Designing a minibinder against a HalOD1 output domain-containing protein

The target is the HalOD1 output domain-containing protein from Halobacteriaceae archaeon GCM10025711.

Target sequence: MTESSDEGAVESSRETYTTHHDMSADDVSVSVVMAVAAVAGVDPSDLRERLSDVVDPDGLDTIFRPQEDGTSRTDGHVAFPFLGYEVTVFADGTITVTPTDETD

Starting binder sequence: SYYFNRLLKFLRKLGPVTEERARKAWNVFLAHSGGDPEKALEKAVRIFRFMARLVKNDPDMTDEEKMDYIIERGMDVVKILYPLQ

Predicted structure:
């Protein structure tokens, strides 16, 4: 059971944050930005890197957009570094955010 | 004006918004879409709809508070996804 009551707790741990995006509803790139901002404990406006510097947001959205019959365009995943995290997006809508930088 | 009026109409389906505030949002999306109004409208509709779903069922927010969230967070996101060149 996932609880959402612990918004203010920021830890320098190696724990993976997992969230889910509905690939049939909207652009996954927005979910990625919102997920990383949440993990970093900041508003999106305070993010110091741009997603476009590490991955093409339009390309990311296109790869994961369902086909006309509702099935996935891909069976795989896309992984990239963003803001000191390793972000992985899976075709089923799973998004994982794992710290990879020890600069904190 | 055609694309702006479409954005204004879309936003007013989501909740209360002044033309002045919609114009501010439009200018941000236009700037962050390379000045292409069709791309700006497409991005704005997609991003604002996403934000609207985040607050749709929040019983602690008024309609005005929901629109503030939608517009402000949407502008923040377009700047991160599509920074100025």
């Amino acid at each position: 059971m996932t609880e959402s009551s612990d918004e203010g707790a920021v830890e320098s741990s190696r724990e993976t944050y997992t969230t889910h995006h509905d690939m049939s509803a909207d652009d996954v790139s927005v979910s990625v930005v919102m997920a990383v901002a949440a993990v970093a404990g900041v508003d999106p406006s305070d993010l110091r890197e741009r997603l476009s510097d590490v991955v093409d947001p339009d390309g990311l959205d296109t790869i994961f957009r369902p086909q006309e019959d509702g099935t996935s365009r891909t069976d795989g995943h896309v992984a990239f570094p963003f803001l000191g995290y390793e972000v992985t997006v899976f075709a089923d809508g799973t998004i994982t955010v794992t710290p990879t930088d020890e600069t904190d | 004006s055609y694309y702006f009026n479409r954005l204004l109409k879309f936003l007013r389906k989501l909740g209360p918004v002044t033309e002045e505030r919609a114009r501010k949002a439009w200018n941000v999306f236009l700037a962050h879409s390379g000045g292409d109004p069709e791309k700006a409208l497409e991005k704005a509709v997609r991003i604002f709809r996403f934000m609207a779903r985040l607050v749709k069922n929040d019983p602690d927010m008024t309609d005005e508070e929901k629109m503030d969230y939608i517009i402000e967070r949407g502008m923040d996101v377009v700047k991160i996804l599509y920074p100025l060149q």

All the structures and outcomes below are computed, so each change in binding is a prediction rather than a measurement.

1. What does isoleucine in place of Val77 do in the binder's fourth helix? It is predicted to be neutral, and the starting design is kept. Valine rests against the target's Val30, while isoleucine, one carbon larger, also reaches target Val33 and Pro44. Binder Phe50 gains contact with target Met34, and binder Ile80 with target Pro44, yet this extra nonpolar packing brings no clear advantage.

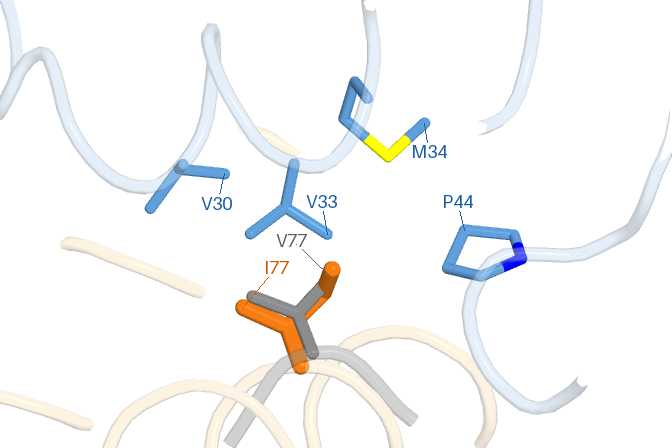
Isoleucine in place of Val77, with the old side chain in gray, the new one in orange and target Val30, Val33, Met34 and Pro44 in blue. The close-ups each come from a single predicted structure, whose polar contacts are dashed; the discussion ignores those that don't recur across predictions.

2. How does the binder fare with glycine in place of Ala44, leucine in place of Met51 and phenylalanine in place of Tyr82? This variant underperforms the starting design in silico and cannot be placed reliably on the target. In the original third helix, Ala44 has no lasting target contact and Met51 grazes target Val30 and Met34. Tyr82, in a loop, hydrogen-bonds to target Asp58. Losing the tyrosine hydroxyl or loosening the helix with glycine could each be costly, but the effects cannot be separated.

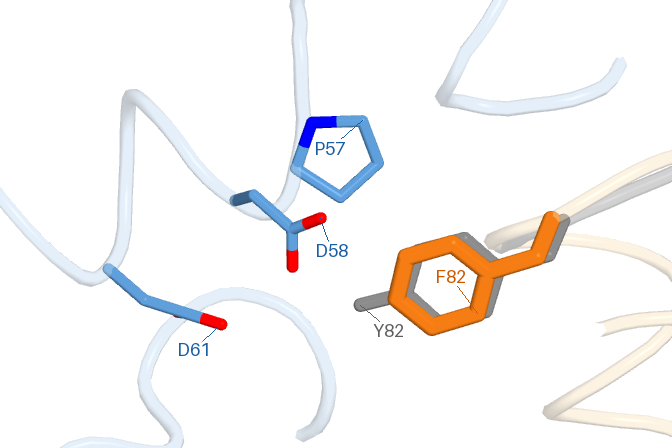
Phenylalanine in place of Tyr82, with target Pro57, Asp58 and Asp61.

3. What follows from asparagine in place of Arg49, in the binder's third helix? The predicted effect is neutral, and the substitution is not kept. Arginine only brushes target Asp26, so there may be little to lose, although the variant's position on the target is uncertain.

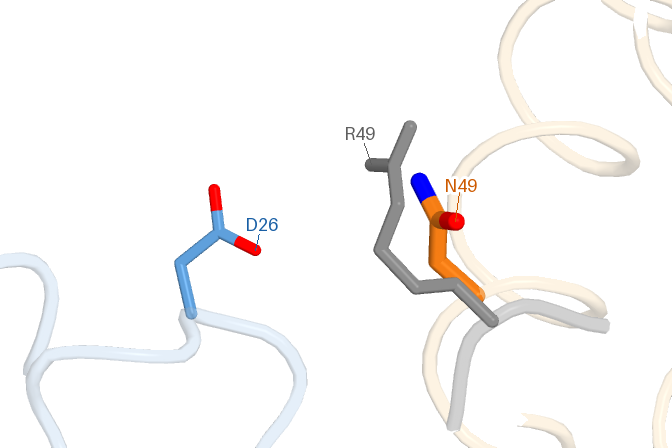
Asparagine in place of Arg49, with target Asp26.

4. Does isoleucine in place of Val45, in the same helix, make a difference? The variant performs about as well as the starting design in silico, and valine stays. The original side chain makes no consistent contact with the target, which fits the result, though the variant yields no dependable model of the complex.

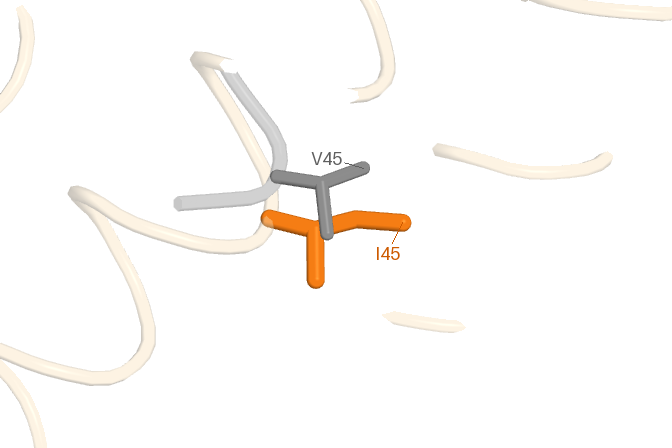
Isoleucine in place of Val45, with no target residue near enough to be drawn.

5. What happens with leucine in place of Arg53, further along the binder's third helix? The predicted effect is negative. Arginine forms a salt bridge with target Asp26, a pairing of opposite charges that leucine cannot provide. That loss is a plausible cause, but leucine's own contacts cannot be assigned with confidence.

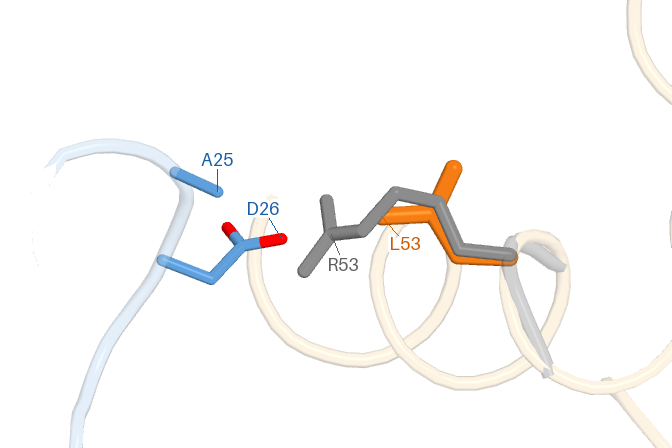
Leucine in place of Arg53, overlaid on the earlier design's pose, with target Ala25 and Asp26.

6. What is the combined effect of leucine in place of Phe50, histidine in place of Tyr82 and leucine in place of Pro83? It is predicted to be deleterious, and no reliable binding arrangement emerges. In the starting binder, Phe50 on the third helix lies against target Asp26, Val30 and Ser31, while the loop residues Tyr82 and Pro83 meet target Asp58 and Arg50, respectively. Separate parts of the interface change at once, so no single substitution can be blamed.

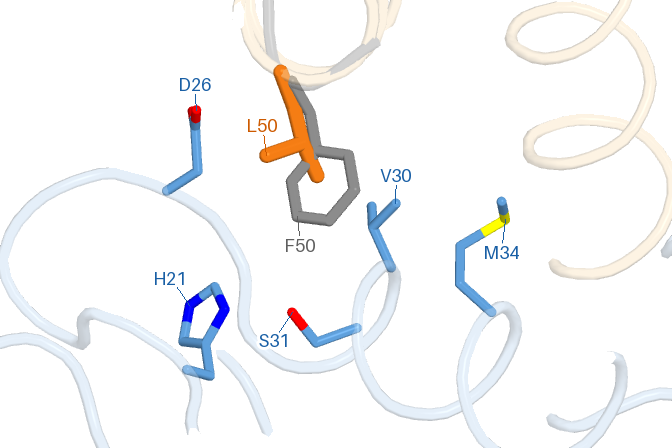
Leucine in place of Phe50, overlaid on the earlier design's pose, with target His21, Asp26, Val30, Ser31 and Met34.

7. What if the binder's third helix has lysine in place of Arg46, glutamine in place of Arg49 and glutamine in place of Arg53? The variant underperforms in silico, and how it sits on the target is unclear. Originally, Arg46 pairs with target Asp27 and Arg53 with target Asp26, which Arg49 also skims. Lysine keeps a positive charge but the glutamines do not, so the helix may be less suited to this acidic patch.

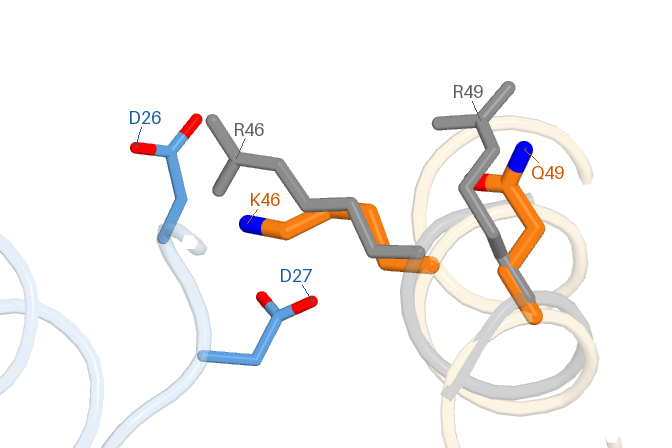
Lysine in place of Arg46 and glutamine in place of Arg49, with target Asp26 and Asp27.

8. How does the binder respond to valine in place of Ile47, glutamate in place of Asp76 and glutamate in place of Leu81? The predicted effect is negative, with no trustworthy placement for the variant. Beforehand, Ile47 in the third helix lightly touches target Val30. In the fourth, Asp76 lies against target Ser45, and Leu81 against target Ser29, Val33 and Pro57. A charge in Leu81's largely nonpolar surroundings is a likely penalty, though it is not tested alone.

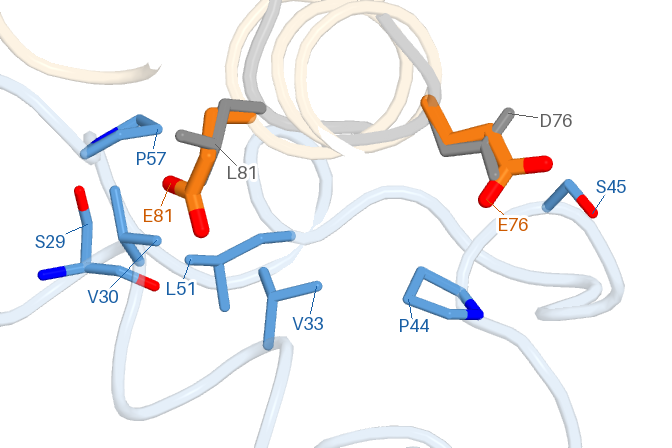
Glutamate in place of both Leu81 and Asp76, overlaid on the earlier design's pose, with target residues including Ser29, Val33, Ser45 and Pro57.

9. What comes of histidine in place of the binder's Arg53? This is predicted to be deleterious, and the starting design remains the best design so far. Histidine is shorter than arginine and mostly uncharged at neutral pH, so it probably cannot maintain the salt bridge to target Asp26. The modelled complex is too uncertain to confirm this.

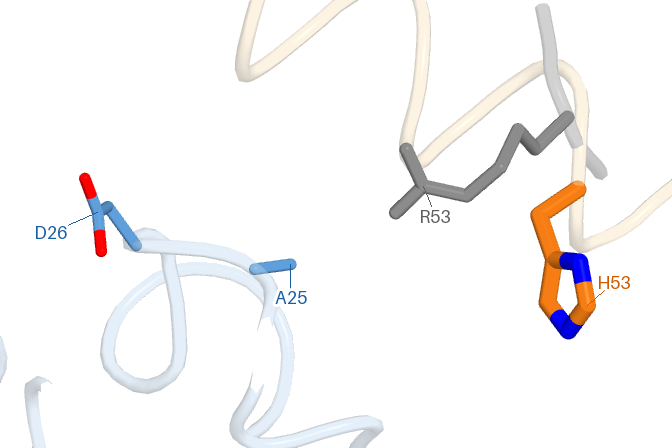
Histidine in place of Arg53, with target Ala25 and Asp26.

10. What does alanine in place of Ile80 do in the binder's fourth helix? It outperforms the starting design in silico by a wide margin and gives the best design so far. Isoleucine packs against target Val33 and Leu47. Alanine keeps the Val33 contact, meets target Pro44 and forms a backbone-to-backbone hydrogen bond with target Leu51. The smaller side chain appears to let the two main chains approach each other. Elsewhere, binder Met51 settles against target Met34, and binder Asp76 hydrogen-bonds to target Ser45 while coming near the like-charged target Asp43. Binder Leu81 and Pro83 lose their respective contacts with target Pro57 and Arg50.

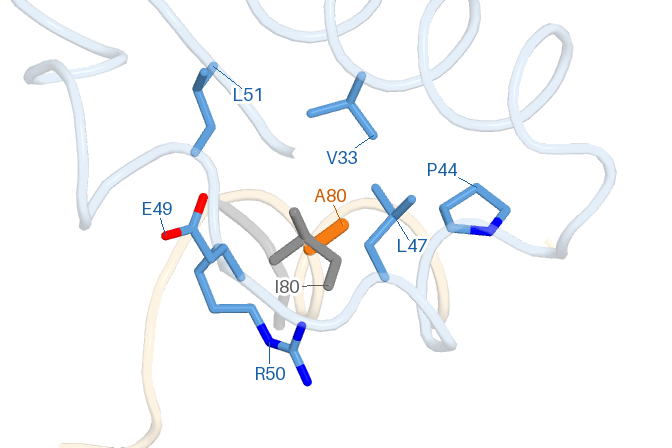
Alanine in place of Ile80, with target residues including Val33, Pro44, Leu47 and Leu51.

11. With Ala80 carried forward, what is the effect of valine in place of Asp76 in the same helix? It is predicted to be strongly deleterious. Valine packs against target Pro44 and Ser45 and removes the like-charge pairing with target Asp43, which now forms a salt bridge with binder Arg73. However, the hydrogen bond to target Ser45 disappears, binder Val77 parts from target Pro44, and binder Ala80 from target Val33. This suggests that a polar side chain at position 76 helps seat the helix.

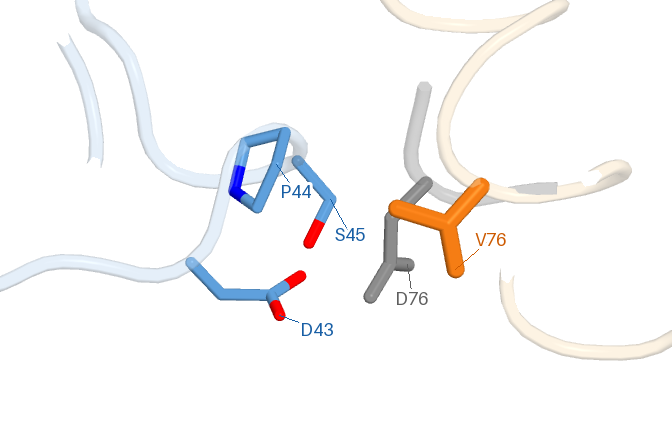
Valine in place of Asp76, with target Asp43, Pro44 and Ser45.

12. How does leucine in place of the binder's Phe50 fare as a single substitution? The variant underperforms the best design so far in silico. The aromatic ring spans target Val30, Ser31 and Met34, whereas leucine holds only Val30. Binder Met51 also loses its packing against target Met34, and binder Arg46 comes near the like-charged target Arg65. New contacts from binder Val77 to target Met34 and binder Lys79 to target Ser45 apparently do not make up for the broad ring.

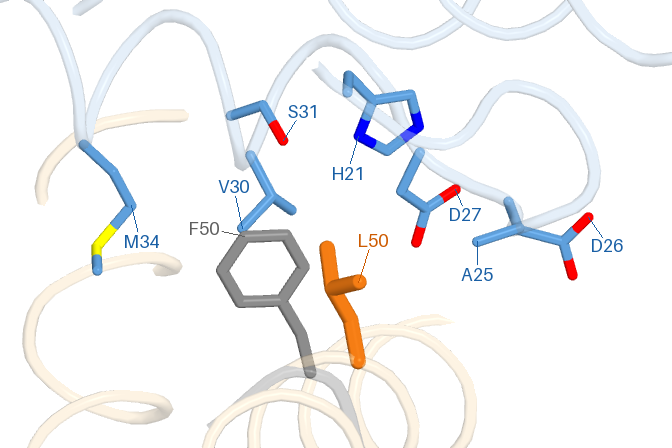
Leucine in place of Phe50, with target residues including Val30, Ser31 and Met34.

13. What results from aspartate in place of Asn5, arginine in place of Glu42 and leucine in place of Met51? The predicted effect is negative. Binder positions 5 and 42, in the first and third helices, have no stable target contact before or after. Flexible Met51 packs against target Met34, which the branched leucine hardly reaches, although binder Pro83 regains contact with target Arg50. The poorer fit at position 51 may be responsible, but the two charge changes could also matter.

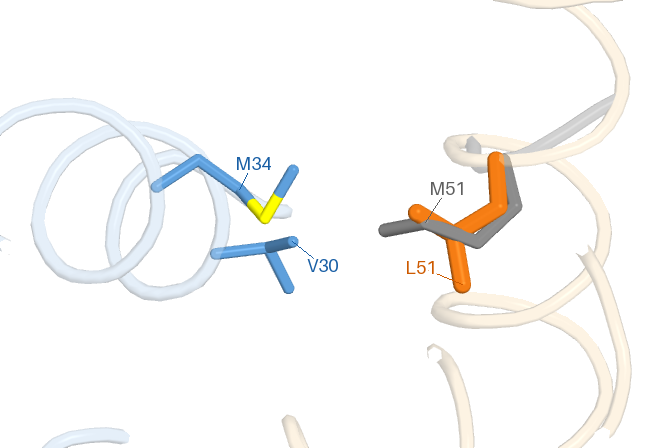
Leucine in place of Met51, with target Val30 and Met34.

14. What about glutamate in place of the binder's Arg53? This variant underperforms heavily in silico and has no well-defined position on the target. In the best design so far, Arg53 forms its salt bridge with target Asp27. Reversing the charge probably turns attraction to this acidic loop into repulsion.

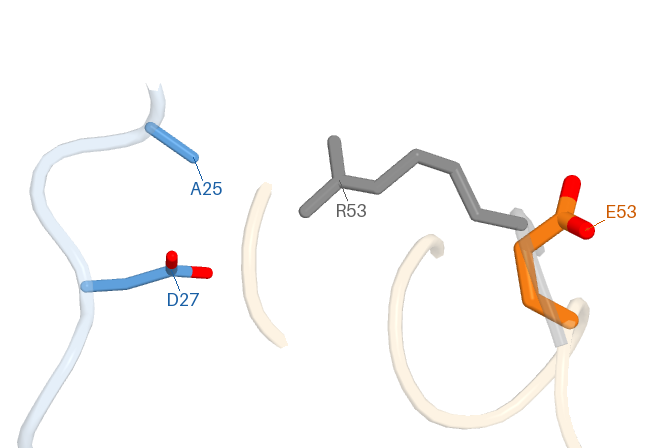
Glutamate in place of Arg53, with target Ala25 and Asp27.

15. What happens with isoleucine in place of Lys79, in the binder's fourth helix? The substitution is predicted to be beneficial and joins Ala80 in the best design so far. Lysine only grazes target Arg50, whereas isoleucine packs against target Ser45 and gains a backbone hydrogen bond with that arginine. Both contacts may help, as may removing a positive charge from beside another.

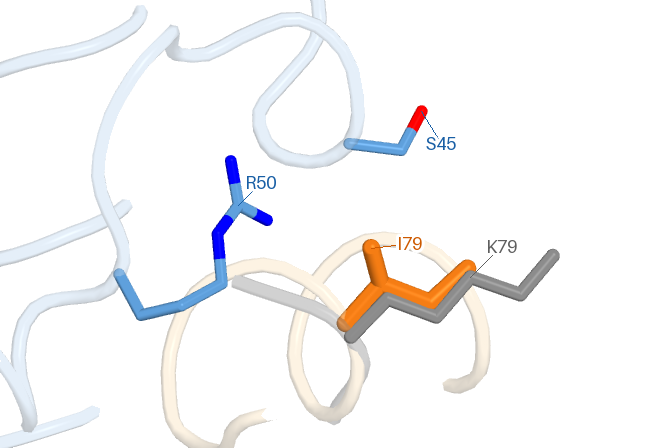
Isoleucine in place of Lys79, with target Ser45 and Arg50.

16. How does the binder fare with leucine in place of Lys39, arginine in place of Lys43 and serine in place of Asp76? The predicted effect is positive, and all three are carried forward. In the third helix, position 39 stays out of steady contact, while Arg43 makes a salt bridge with target Asp58 that lysine lacks. Ser76 still packs against target Pro44 and Ser45, but its hydrogen bond goes to target Asp43 instead of Ser45, replacing a like-charge encounter. Binder Arg73 also pairs with target Asp43. Better charge matching plausibly explains the gain, though no substitution can be credited alone.

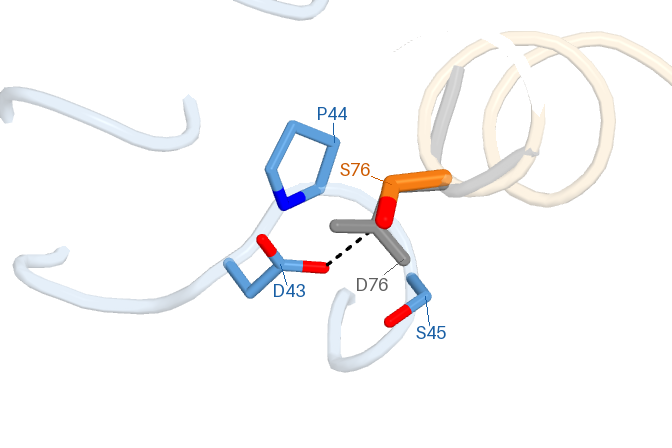
Serine in place of Asp76, with target Asp43, Pro44 and Ser45.

17. What does valine in place of Arg53 do to this binder? It is predicted to be neutral, and arginine is retained. By now Arg53 has no salt bridge and merely brushes target Ala25, and valine makes no persistent contact. The earlier penalties at this position arise in designs where arginine pairs with a target aspartate, so its value seems to depend on that pairing.

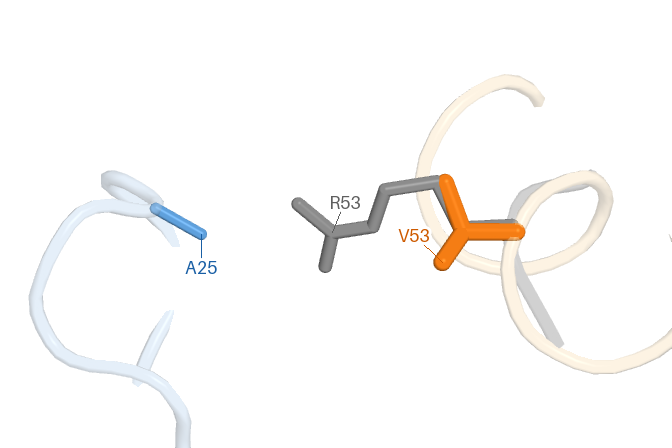
Valine in place of Arg53, with target Ala25.

18. Does lysine in place of Tyr69, in the binder's fourth helix, change the prediction? The variant is about level with the best design so far in silico and is not adopted. Tyrosine's glancing contact with target Met34 goes, and lysine finds no steady partner. The salt bridge between binder Arg73 and target Asp43 also disappears, at no evident cost.

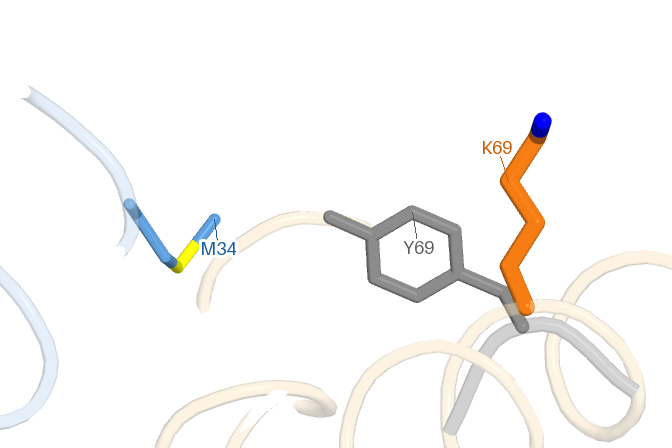
Lysine in place of Tyr69, with target Met34.

19. What follows from alanine in place of Arg73, one turn along that helix? The predicted effect is neutral, so arginine stays. Alanine gives up the salt bridge with target Asp43 and makes no lasting contact of its own. Together with the previous variant, this suggests that the bridge contributes little.

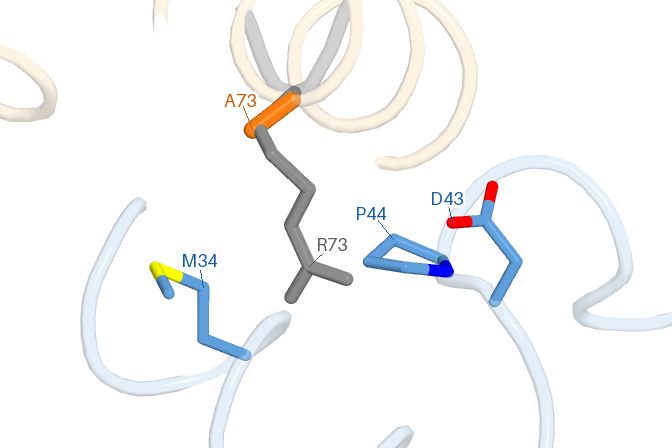
Alanine in place of Arg73, with target Met34, Asp43 and Pro44.

The best design overall is variant 16, which carries Leu39, Arg43, Ser76, Ile79 and Ala80. It far outperforms the starting design in silico, and its interface is predicted with confidence.

Final binder sequence: SYYFNRLLKFLRKLGPVTEERARKAWNVFLAHSGGDPELALERAVRIFRFMARLVKNDPDMTDEEKMDYIIERGMSVVIALYPLQ

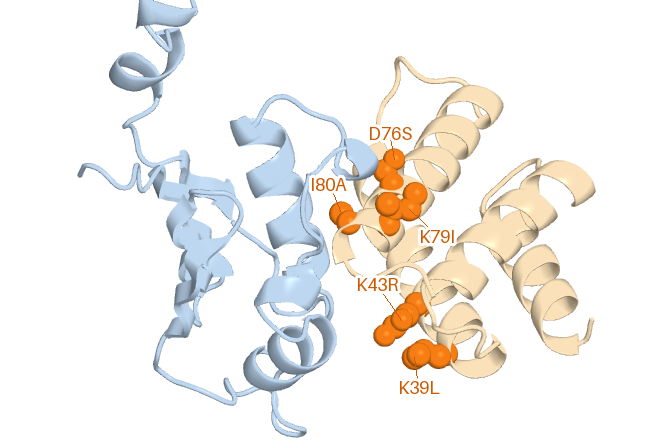
The whole final complex, with the target in pale blue, the binder in pale orange and the side chains that differ from the start as orange spheres.

The predictions favor a binder whose fourth helix fits closely against the target's main chain. The clearest preference is for a small side chain at binder position 80, where alanine packs against target Val33 and Pro44 and allows a backbone hydrogen bond with target Leu51. Beside it, isoleucine is favored over lysine at position 79, and binder Leu81 adds nonpolar packing and backbone hydrogen bonding with target Ser52. Position 76 appears to suit a small, uncharged hydrogen-bonding residue such as serine, facing target Asp43, though serine is tested only in combination.

Over the target's Val30, Val33 and Met34, the models favor nonpolar cover from the binder: an aromatic ring at position 50, valine or isoleucine at 77, and probably methionine at 51, supported by Leu54. Around this patch, binder Arg43 and Tyr82 engage target Asp58, and binder Arg46 pairs with target Asp27 and Asp61, although their individual contributions are not isolated.

The predictions argue against the bulk of isoleucine at binder position 80, valine at 76, leucine at 50 and, less certainly, a charge at 81. They also disfavor replacing Arg53 while it pairs with a target aspartate, especially with an acidic residue. In the final binder, positions 53, 69 and 73 each tolerate the substitution tried there, so a contact visible in a model does not necessarily add to predicted binding.